The starting design is an antibody Fv modelled against protein YffB from Burkholderiales. All structures and outcomes here come from computer prediction and may not match real binding.

Target: MKLYGIPNCDSVKKARAALTERGLAHEFHDFKKAGVPESHLDAWLAAAGWEVLLNRKGTSWRALPEATRDAVVDAATARAAMLLQASLIKRPVIEWPDGCITVGLDALR

Starting design: VH: EVQLQESGAELVRPGTSVKMSCKAAGYTFTDYDIGWVKQRPGHGLEWIGDITPSTGSTNYNEKFKGKATLTADTSSSTAYMQLSSLTSEDSALYYCAREVEGFSLYFDYWGQGTLVTVSA VL: DIVMTQSPASLSASVGETVTITCRASENILSFLTWYQQKQGKSPQLLVYNAERLAEGVPSRFSGSGSGTQFSLKINSLQPEDFGSYYCQHNVYVPITFGTGTKLEIK

Predicted complex (target, then binder):
Amino acid sequence: MKLYGIPNCDSVKKARAALTERGLAHEFHDFKKAGVPESHLDAWLAAAGWEVLLNRKGTSWRALPEATRDAVVDAATARAAMLLQASLIKRPVIEWPDGCITVGLDALR
Amino acid sequence: EVQLQESGAELVRPGTSVKMSCKAAGYTFTDYDIGWVKQRPGHGLEWIGDITPSTGSTNYNEKFKGKATLTADTSSSTAYMQLSSLTSEDSALYYCAREVEGFSLYFDYWGQGTLVTVSA
Amino acid sequence: DIVMTQSPASLSASVGETVTITCRASENILSFLTWYQQKQGKSPQLLVYNAERLAEGVPSRFSGSGSGTQFSLKINSLQPEDFGSYYCQHNVYVPITFGTGTKLEIK
Repeated sequence: MKLYGIPNCDSVKKARAALTERGLAHEFHDFKKAGVPESHLDAWLAAAGWEVLLNRKGTSWRALPEATRDAVVDAATARAAMLLQASLIKRPVIEWPDGCITVGLDALR
Repeated sequence: EVQLQESGAELVRPGTSVKMSCKAAGYTFTDYDIGWVKQRPGHGLEWIGDITPSTGSTNYNEKFKGKATLTADTSSSTAYMQLSSLTSEDSALYYCAREVEGFSLYFDYWGQGTLVTVSA
Repeated sequence: DIVMTQSPASLSASVGETVTITCRASENILSFLTWYQQKQGKSPQLLVYNAERLAEGVPSRFSGSGSGTQFSLKINSLQPEDFGSYYCQHNVYVPITFGTGTKLEIK
């Protein structure tokens, strides 16, 4: 399975700790070092939808000007913003061995 | 209170190396990335790179690959930068700075700077 | 790499005047722009983030604006402590780049 995120993010730290506690191996993709992979982002948007994938609770989103937030209205505008700022992507994104994609911590409960 | 204390000024010869330190206090060192910035008169501010202390992962500005090496010691809450093969172009003021939590890529606290003078 | 260009390079003004400094990005950065203030002989300090948000402790006479590729920093009613250098920075992805700088001097 593959985890995508930023290593110093609380949700990513919790996810990796939970996998380690369960003895589950994973690969980690660091958005800062390796960037946002466009084809994978397209798959995540298709699987989860842009509204689920968008990190509206994060400080990066909340601190944006209202006009900038209001311009994100569909998958295409969300995709453009996420490629520009990875912190707008809800983390972790998990690609499971069966091909399932989950966003956030709920899949690890 | 958040503090970044940099090591003292260095007077060094061309062709040598120098290693400077940035000691963090007042926060959890492993929660924040540390960036390094060069300042010379007439050249403004140049980002050298950063390090994630919890993993040792680094990003370098292409201009500084092979010149700068970034490391961190979590047990002493200290980030380090080594500059190699020094030339007069390396004479500058070097800042360490704390990147805000998450992937926000701006700096909320800066060290006082380490002055490096490369002189024959 | 994103190129950040500031204007003017230097500016003279009197205490009590209002000044505006501009910053241009070579590509769309939405609102992911940061301003720093560097007083003479001091380290840079965070002034504005996300184009218009004031850092803690920054007086309300400072305001940031803009989006996309064009941004401004406005300083109303200049005070003696406002003189120094101002730098913009994009904060979208690495490599981070800074603007060319604006030196604000007493007239």

Residues are numbered sequentially along each chain. Heavy-chain Asp33, Asp50 and Glu99 form salt bridges with target Lys32, while heavy-chain Phe103 packs against target Ile6, Lys32, Ala86 and Ser87. The light chain covers target Ala63 to Thr68 and the patch formed by Ala81, Leu84 and Gln85.

## Design 1

Problem: Is binding predicted to improve with heavy-chain Phe103→Leu and light-chain Tyr93→Asp?

Solution: No, it is predicted to be far worse, and the starting design stays. The model cannot place this variant confidently. Leucine may fill the site of the CDR-H3 ring poorly, and aspartate adds charge where tyrosine grazed the hydrophobic target Leu84. Either could be responsible.

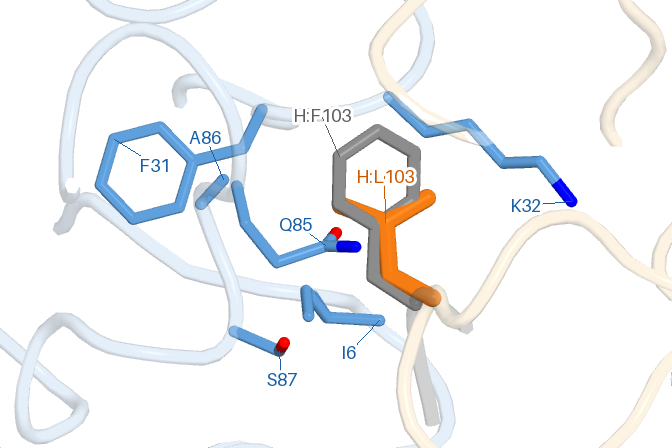
Heavy-chain Phe103→Leu near target Ile6, Lys32 and Ser87, with the old side chain gray, the new one orange and the target blue. In every panel, a dashed line is a polar contact in that particular model; a bond that most other predictions lack is treated as absent in the text.

## Design 2

Problem: Predict how heavy-chain Ser104→Met affects target engagement.

Solution: Engagement is expected to strengthen, so the edit is kept. In CDR-H3, serine only brushed target Ser60 and Gln85. Methionine packs against Ser60, suggesting that its longer, flexible side chain fills available space.

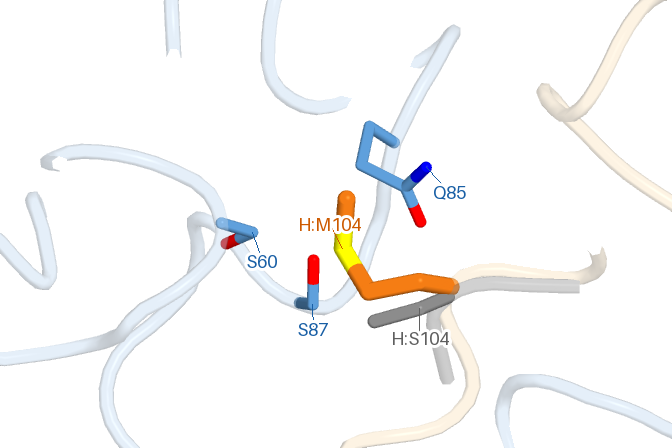
Heavy-chain Ser104→Met with target Ser60, Gln85 and Ser87.

## Design 3

Problem: Would light-chain Arg53→Ile bind more weakly or more strongly than the best design so far?

Solution: More weakly, the model predicts, so the edit is dropped. In CDR-L2, arginine packed on target Ala63 and hydrogen-bonded to the backbone of Ala63 and Leu64. Isoleucine merely skims Ala63. Here, those losses apparently outweigh removing a positive charge near target Arg69.

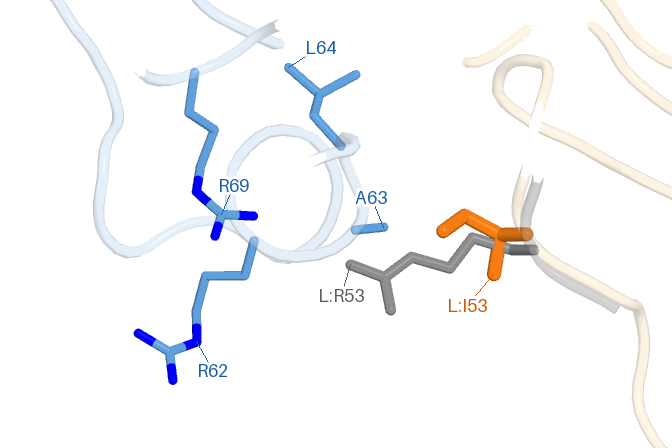
Light-chain Arg53→Ile with target Ala63, Leu64 and Arg69.

## Design 4

Problem: Does light-chain Ser31→Val improve predicted binding?

Solution: Yes, predicted binding improves, and valine stays. This CDR-L1 serine packed against target Pro65 and Thr68 and hydrogen-bonded to Thr68, whereas valine only lightly touches them and Leu64. The benefit may be indirect: heavy-chain Gly102 gains a backbone hydrogen bond to target Ser87, and heavy-chain Met104 and light-chain Tyr49 now pack on target Ala63.

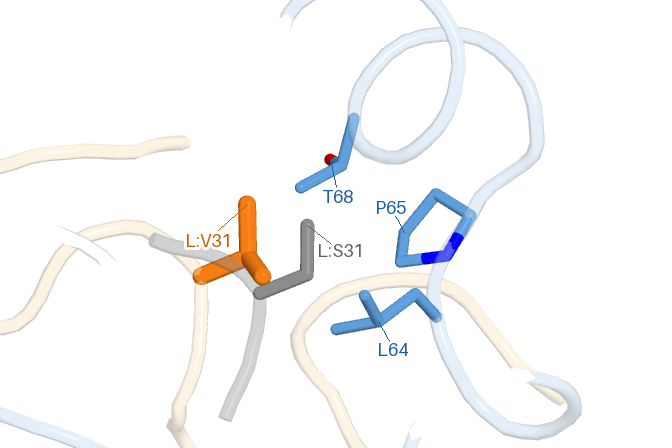
Light-chain Ser31→Val with target Leu64, Pro65 and Thr68.

## Design 5

Problem: What do light-chain Leu30→Met and Arg53→Ile together do to engagement?

Solution: It is predicted to strengthen, and both edits carry forward. Methionine retains leucine's packing on target Ala81 and Leu84 and also reaches Ala80. Isoleucine gives up arginine's hydrogen bonds to the backbone of target Arg62 to Leu64, but removes the charge near Arg69 and now packs on Pro65. Its changed fortunes since design 3 could reflect light-chain Val31, Met30 or both.

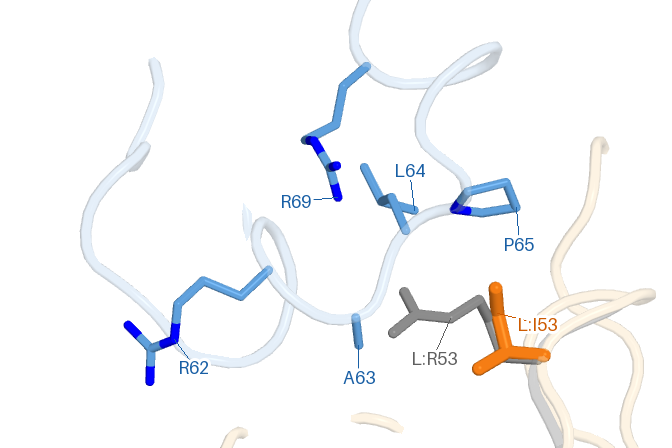
Light-chain Arg53→Ile with target Ala63, Leu64, Pro65 and Arg69.

## Design 6

Problem: Would heavy-chain Asp31→Ser weaken or strengthen binding?

Solution: Probably neither, as predicted binding is roughly equal, and the edit is not kept. By now this CDR-H1 aspartate makes a backbone hydrogen bond to target Asn8 rather than its starting salt bridge to Lys13. Serine only grazes Asn8, so the aspartate appears dispensable.

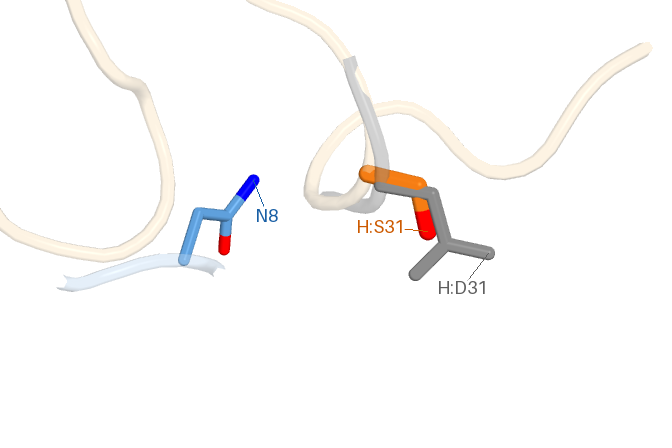
Heavy-chain Asp31→Ser beside target Asn8.

## Design 7

Problem: Is binding predicted to improve with heavy-chain Asp31→Ser plus light-chain Ile29→Leu, Val94→Leu and Ile96→Phe?

Solution: Yes, the prediction is better, and all four are kept. In CDR-L3, Leu94 packs on target Lys32, which valine only brushed, and Phe96 makes a faint new contact there. Larger nonpolar groups plausibly suit the lysine's hydrocarbon stem. Heavy-chain Ser31 preserves the backbone bond to target Asn8, and light-chain position 29 still just touches target Leu84.

Elsewhere, heavy-chain Asn59 gains a hydrogen bond to target Lys33 and heavy-chain Leu105 packs on Lys32, although other contacts go, including the backbone bond from light-chain Asn91 to target Gln85. No single edit can take the credit.

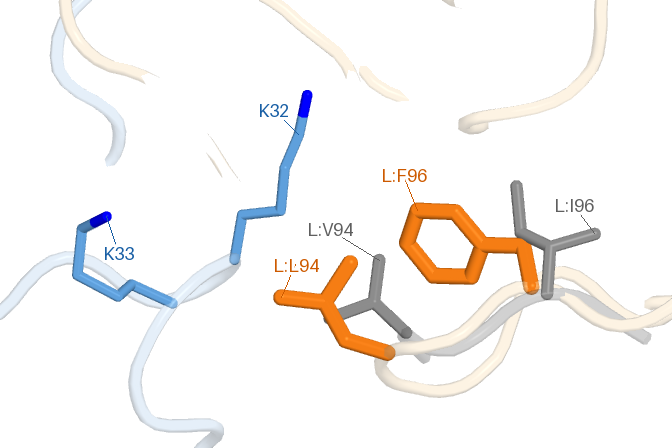
Light-chain Val94→Leu and Ile96→Phe with target Lys32 and Lys33.

## Design 8

Problem: Predict the consequence of light-chain Val31→Asn.

Solution: Engagement is expected to be much weaker, so valine remains. Valine sat lightly against target Leu64, Pro65 and Thr68, while the variant has no reliable placement. Serine was tolerated earlier, so polarity alone is an incomplete explanation; the bulkier amide may fit poorly.

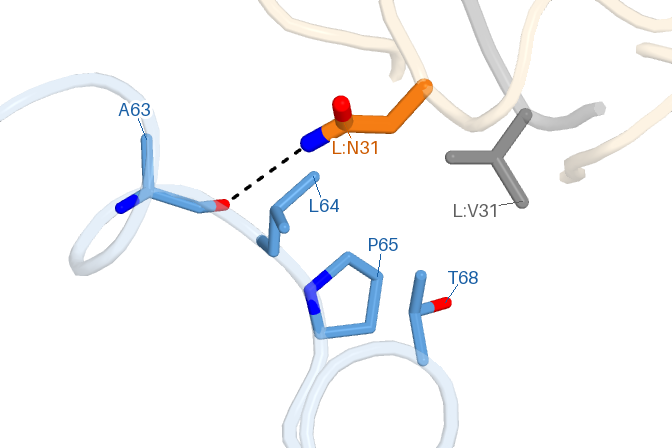
Light-chain Val31→Asn near target Leu64, Pro65 and Thr68.

## Design 9

Problem: Would heavy-chain Thr30→Ile bind more weakly or more strongly?

Solution: The two are predicted to be about equal, and threonine stays. Both residues hydrogen-bond to target Asn8 through the backbone, which probably makes the side chain unimportant.

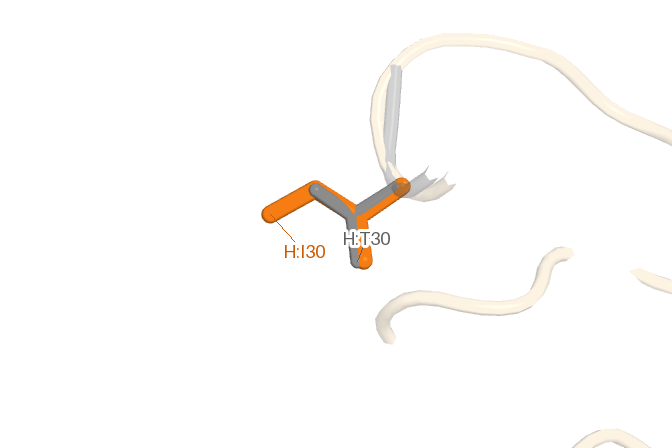
Heavy-chain Thr30→Ile, with no target residue near enough to draw.

## Design 10

Problem: Does predicted binding improve with heavy-chain Ser31→Leu, Asn59→Gln and Glu99→Asp plus light-chain Val92→Trp?

Solution: No, predicted binding is far worse, and none is kept. The original residues contacted target Asn8, Lys33, Lys32 and Leu84, respectively, and the model is unsure where the variant sits. Shorter aspartate might fail to reach Lys32, or tryptophan might crowd Leu84, but the cause is not isolated.

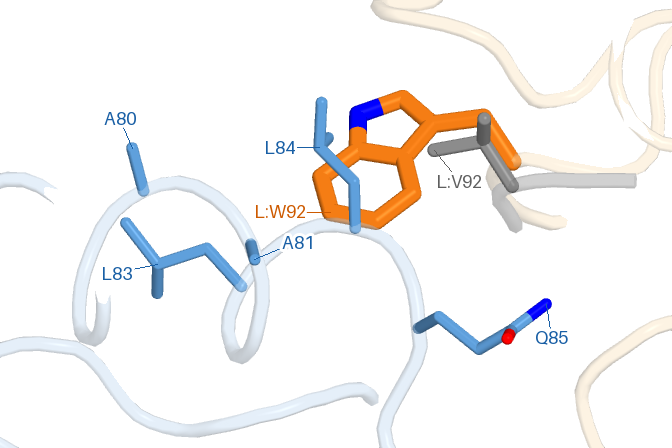
Light-chain Val92→Trp, laid onto the earlier design's pose, near target Ala81, Leu84 and Gln85.

## Design 11

Problem: How would heavy-chain Glu101→Gly with light-chain Val31→Ser affect engagement?

Solution: It is predicted to fall sharply, and both edits are dropped. Glutamate only grazed target Thr59, and valine only grazed Leu64, Pro65 and Thr68, so these contacts hardly explain why no dependable pose emerges. Glycine may loosen CDR-H3, while serine undoes an earlier gain.

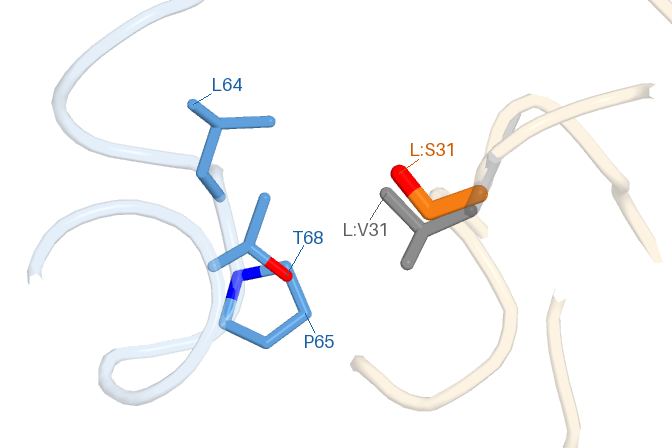
Light-chain Val31→Ser, laid onto the earlier design's pose, near target Leu64, Pro65 and Thr68.

## Design 12

Problem: Would heavy-chain Glu101→Asp with light-chain Tyr49→Leu weaken or strengthen binding?

Solution: The prediction is about level, so neither is adopted. Aspartate trades a faint contact with target Thr59 for a hydrogen bond to Ser87. Leucine, in the framework, packs on target Ala63, which tyrosine was only brushing. Other heavy-chain hydrogen bonds rearrange: Asp33 gains one to target Asn8 as Ser31 and Ser54 lose theirs, and Gly102 switches from target Ser87 to Lys32. Gains and losses seem to cancel.

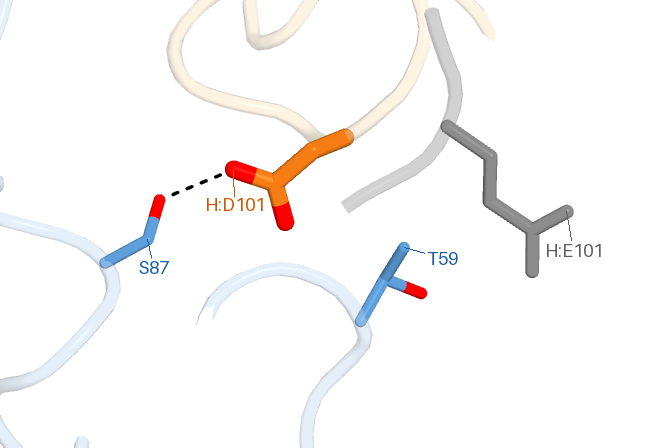
Heavy-chain Glu101→Asp with target Thr59 and Ser87.

## Design 13

Problem: Do heavy-chain Phe103→Gly and light-chain Glu52→Ala improve predicted binding?

Solution: No, predicted binding is much worse, and both are discarded. Phenylalanine packed on target Ile6, Lys32 and Ser87 and made a backbone bond to Ser87; glycine offers only a backbone bond to Lys32. Alanine loses glutamate's packing on target Pro65. Heavy-chain Met104 also leaves target Ser60 and Ala63. New contacts from heavy-chain Asp33 and Glu101 apparently cannot replace so much packing.

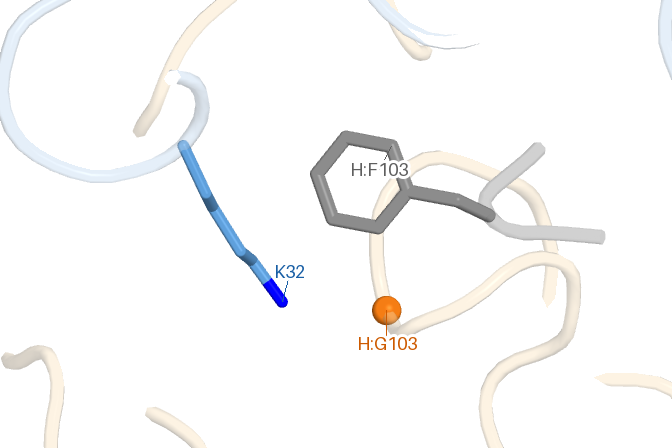
Heavy-chain Phe103→Gly beside target Lys32, with the old binder laid onto the new pose.

## Design 14

Problem: Predict the effect of light-chain Phe32→Leu on engagement.

Solution: Engagement is expected to be far weaker, so phenylalanine stays. Its ring packed against target Leu64, Leu84 and Gln85, and with leucine the model finds no convincing arrangement. This site seems to need a broad, flat side chain as well as hydrophobicity.

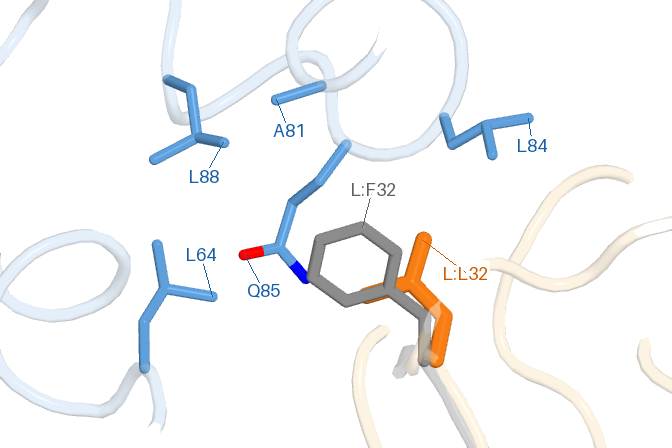
Light-chain Phe32→Leu, laid onto the earlier design's pose, near target Leu64, Leu84 and Gln85.

## Design 15

Problem: Would light-chain Phe32→Val with Tyr49→Met bind more weakly or more strongly?

Solution: Much more weakly, by prediction, and neither edit is kept. The variant cannot be positioned with confidence. Tyrosine only skimmed target Ala63, while valine is even smaller than the leucine in design 14. Losing the ring against target Leu64, Leu84 and Gln85 is the likelier cause, though methionine may contribute.

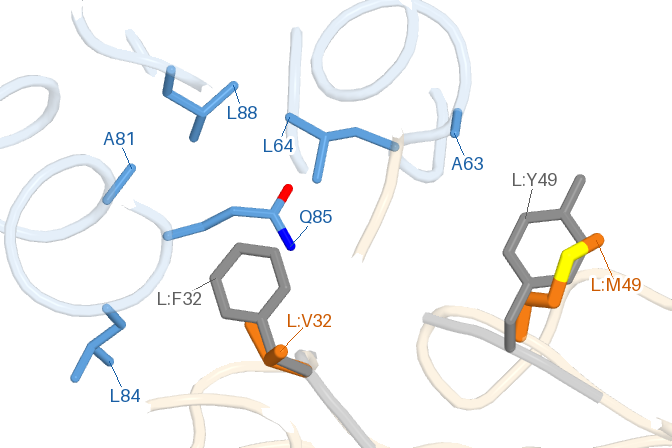
Light-chain Phe32→Val and Tyr49→Met, laid onto the earlier design's pose, near target Ala63, Leu64 and Leu84.

## What the target favors

Design 7 is the best overall, with a confidently modelled interface and far better predicted binding than the start. It carries heavy-chain Asp31→Ser and Ser104→Met, and light-chain Ile29→Leu, Leu30→Met, Ser31→Val, Arg53→Ile, Val94→Leu and Ile96→Phe.

Final design: VH: EVQLQESGAELVRPGTSVKMSCKAAGYTFTSYDIGWVKQRPGHGLEWIGDITPSTGSTNYNEKFKGKATLTADTSSSTAYMQLSSLTSEDSALYYCAREVEGFMLYFDYWGQGTLVTVSA VL: DIVMTQSPASLSASVGETVTITCRASENLMVFLTWYQQKQGKSPQLLVYNAEILAEGVPSRFSGSGSGTQFSLKINSLQPEDFGSYYCQHNVYLPFTFGTGTKLEIK

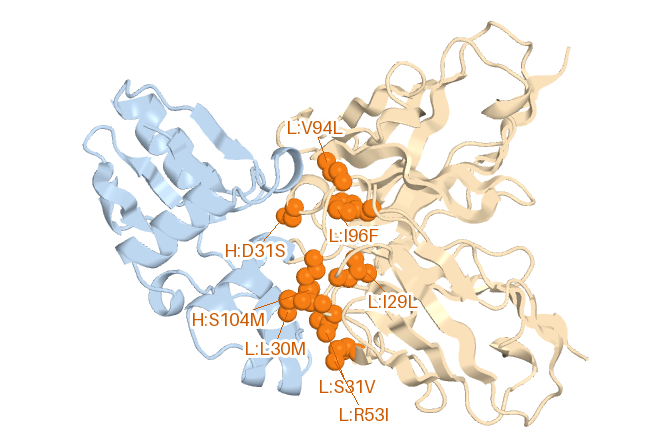
The final complex, with the target pale blue, the binder pale orange and side chains that differ from the start as orange spheres.

The predictions favor surrounding target Lys32 with acids (heavy-chain Asp33, Asp50 and Glu99) and nonpolar packing (heavy-chain Phe103 and Leu105, light-chain Leu94). Target Asn8 and Lys33 take hydrogen bonds from CDR-H1 and CDR-H2, and Ser87 takes them from the CDR-H3 backbone.

Elsewhere they favor hydrophobic side chains: heavy-chain Met104 against target Ser60 and Ala63, light-chain Phe32 against Leu64, Leu84 and Gln85, and light-chain Met30 and Val92 against Leu84. Near target Pro65, compact light-chain Val31 is preferred, while light-chain Ile53 fares well only alongside Met30 and Val31.

The predictions argue against shrinking light-chain Phe32 or putting asparagine at light-chain position 31. They also discourage shrinking heavy-chain Phe103, although it was only ever changed alongside another edit.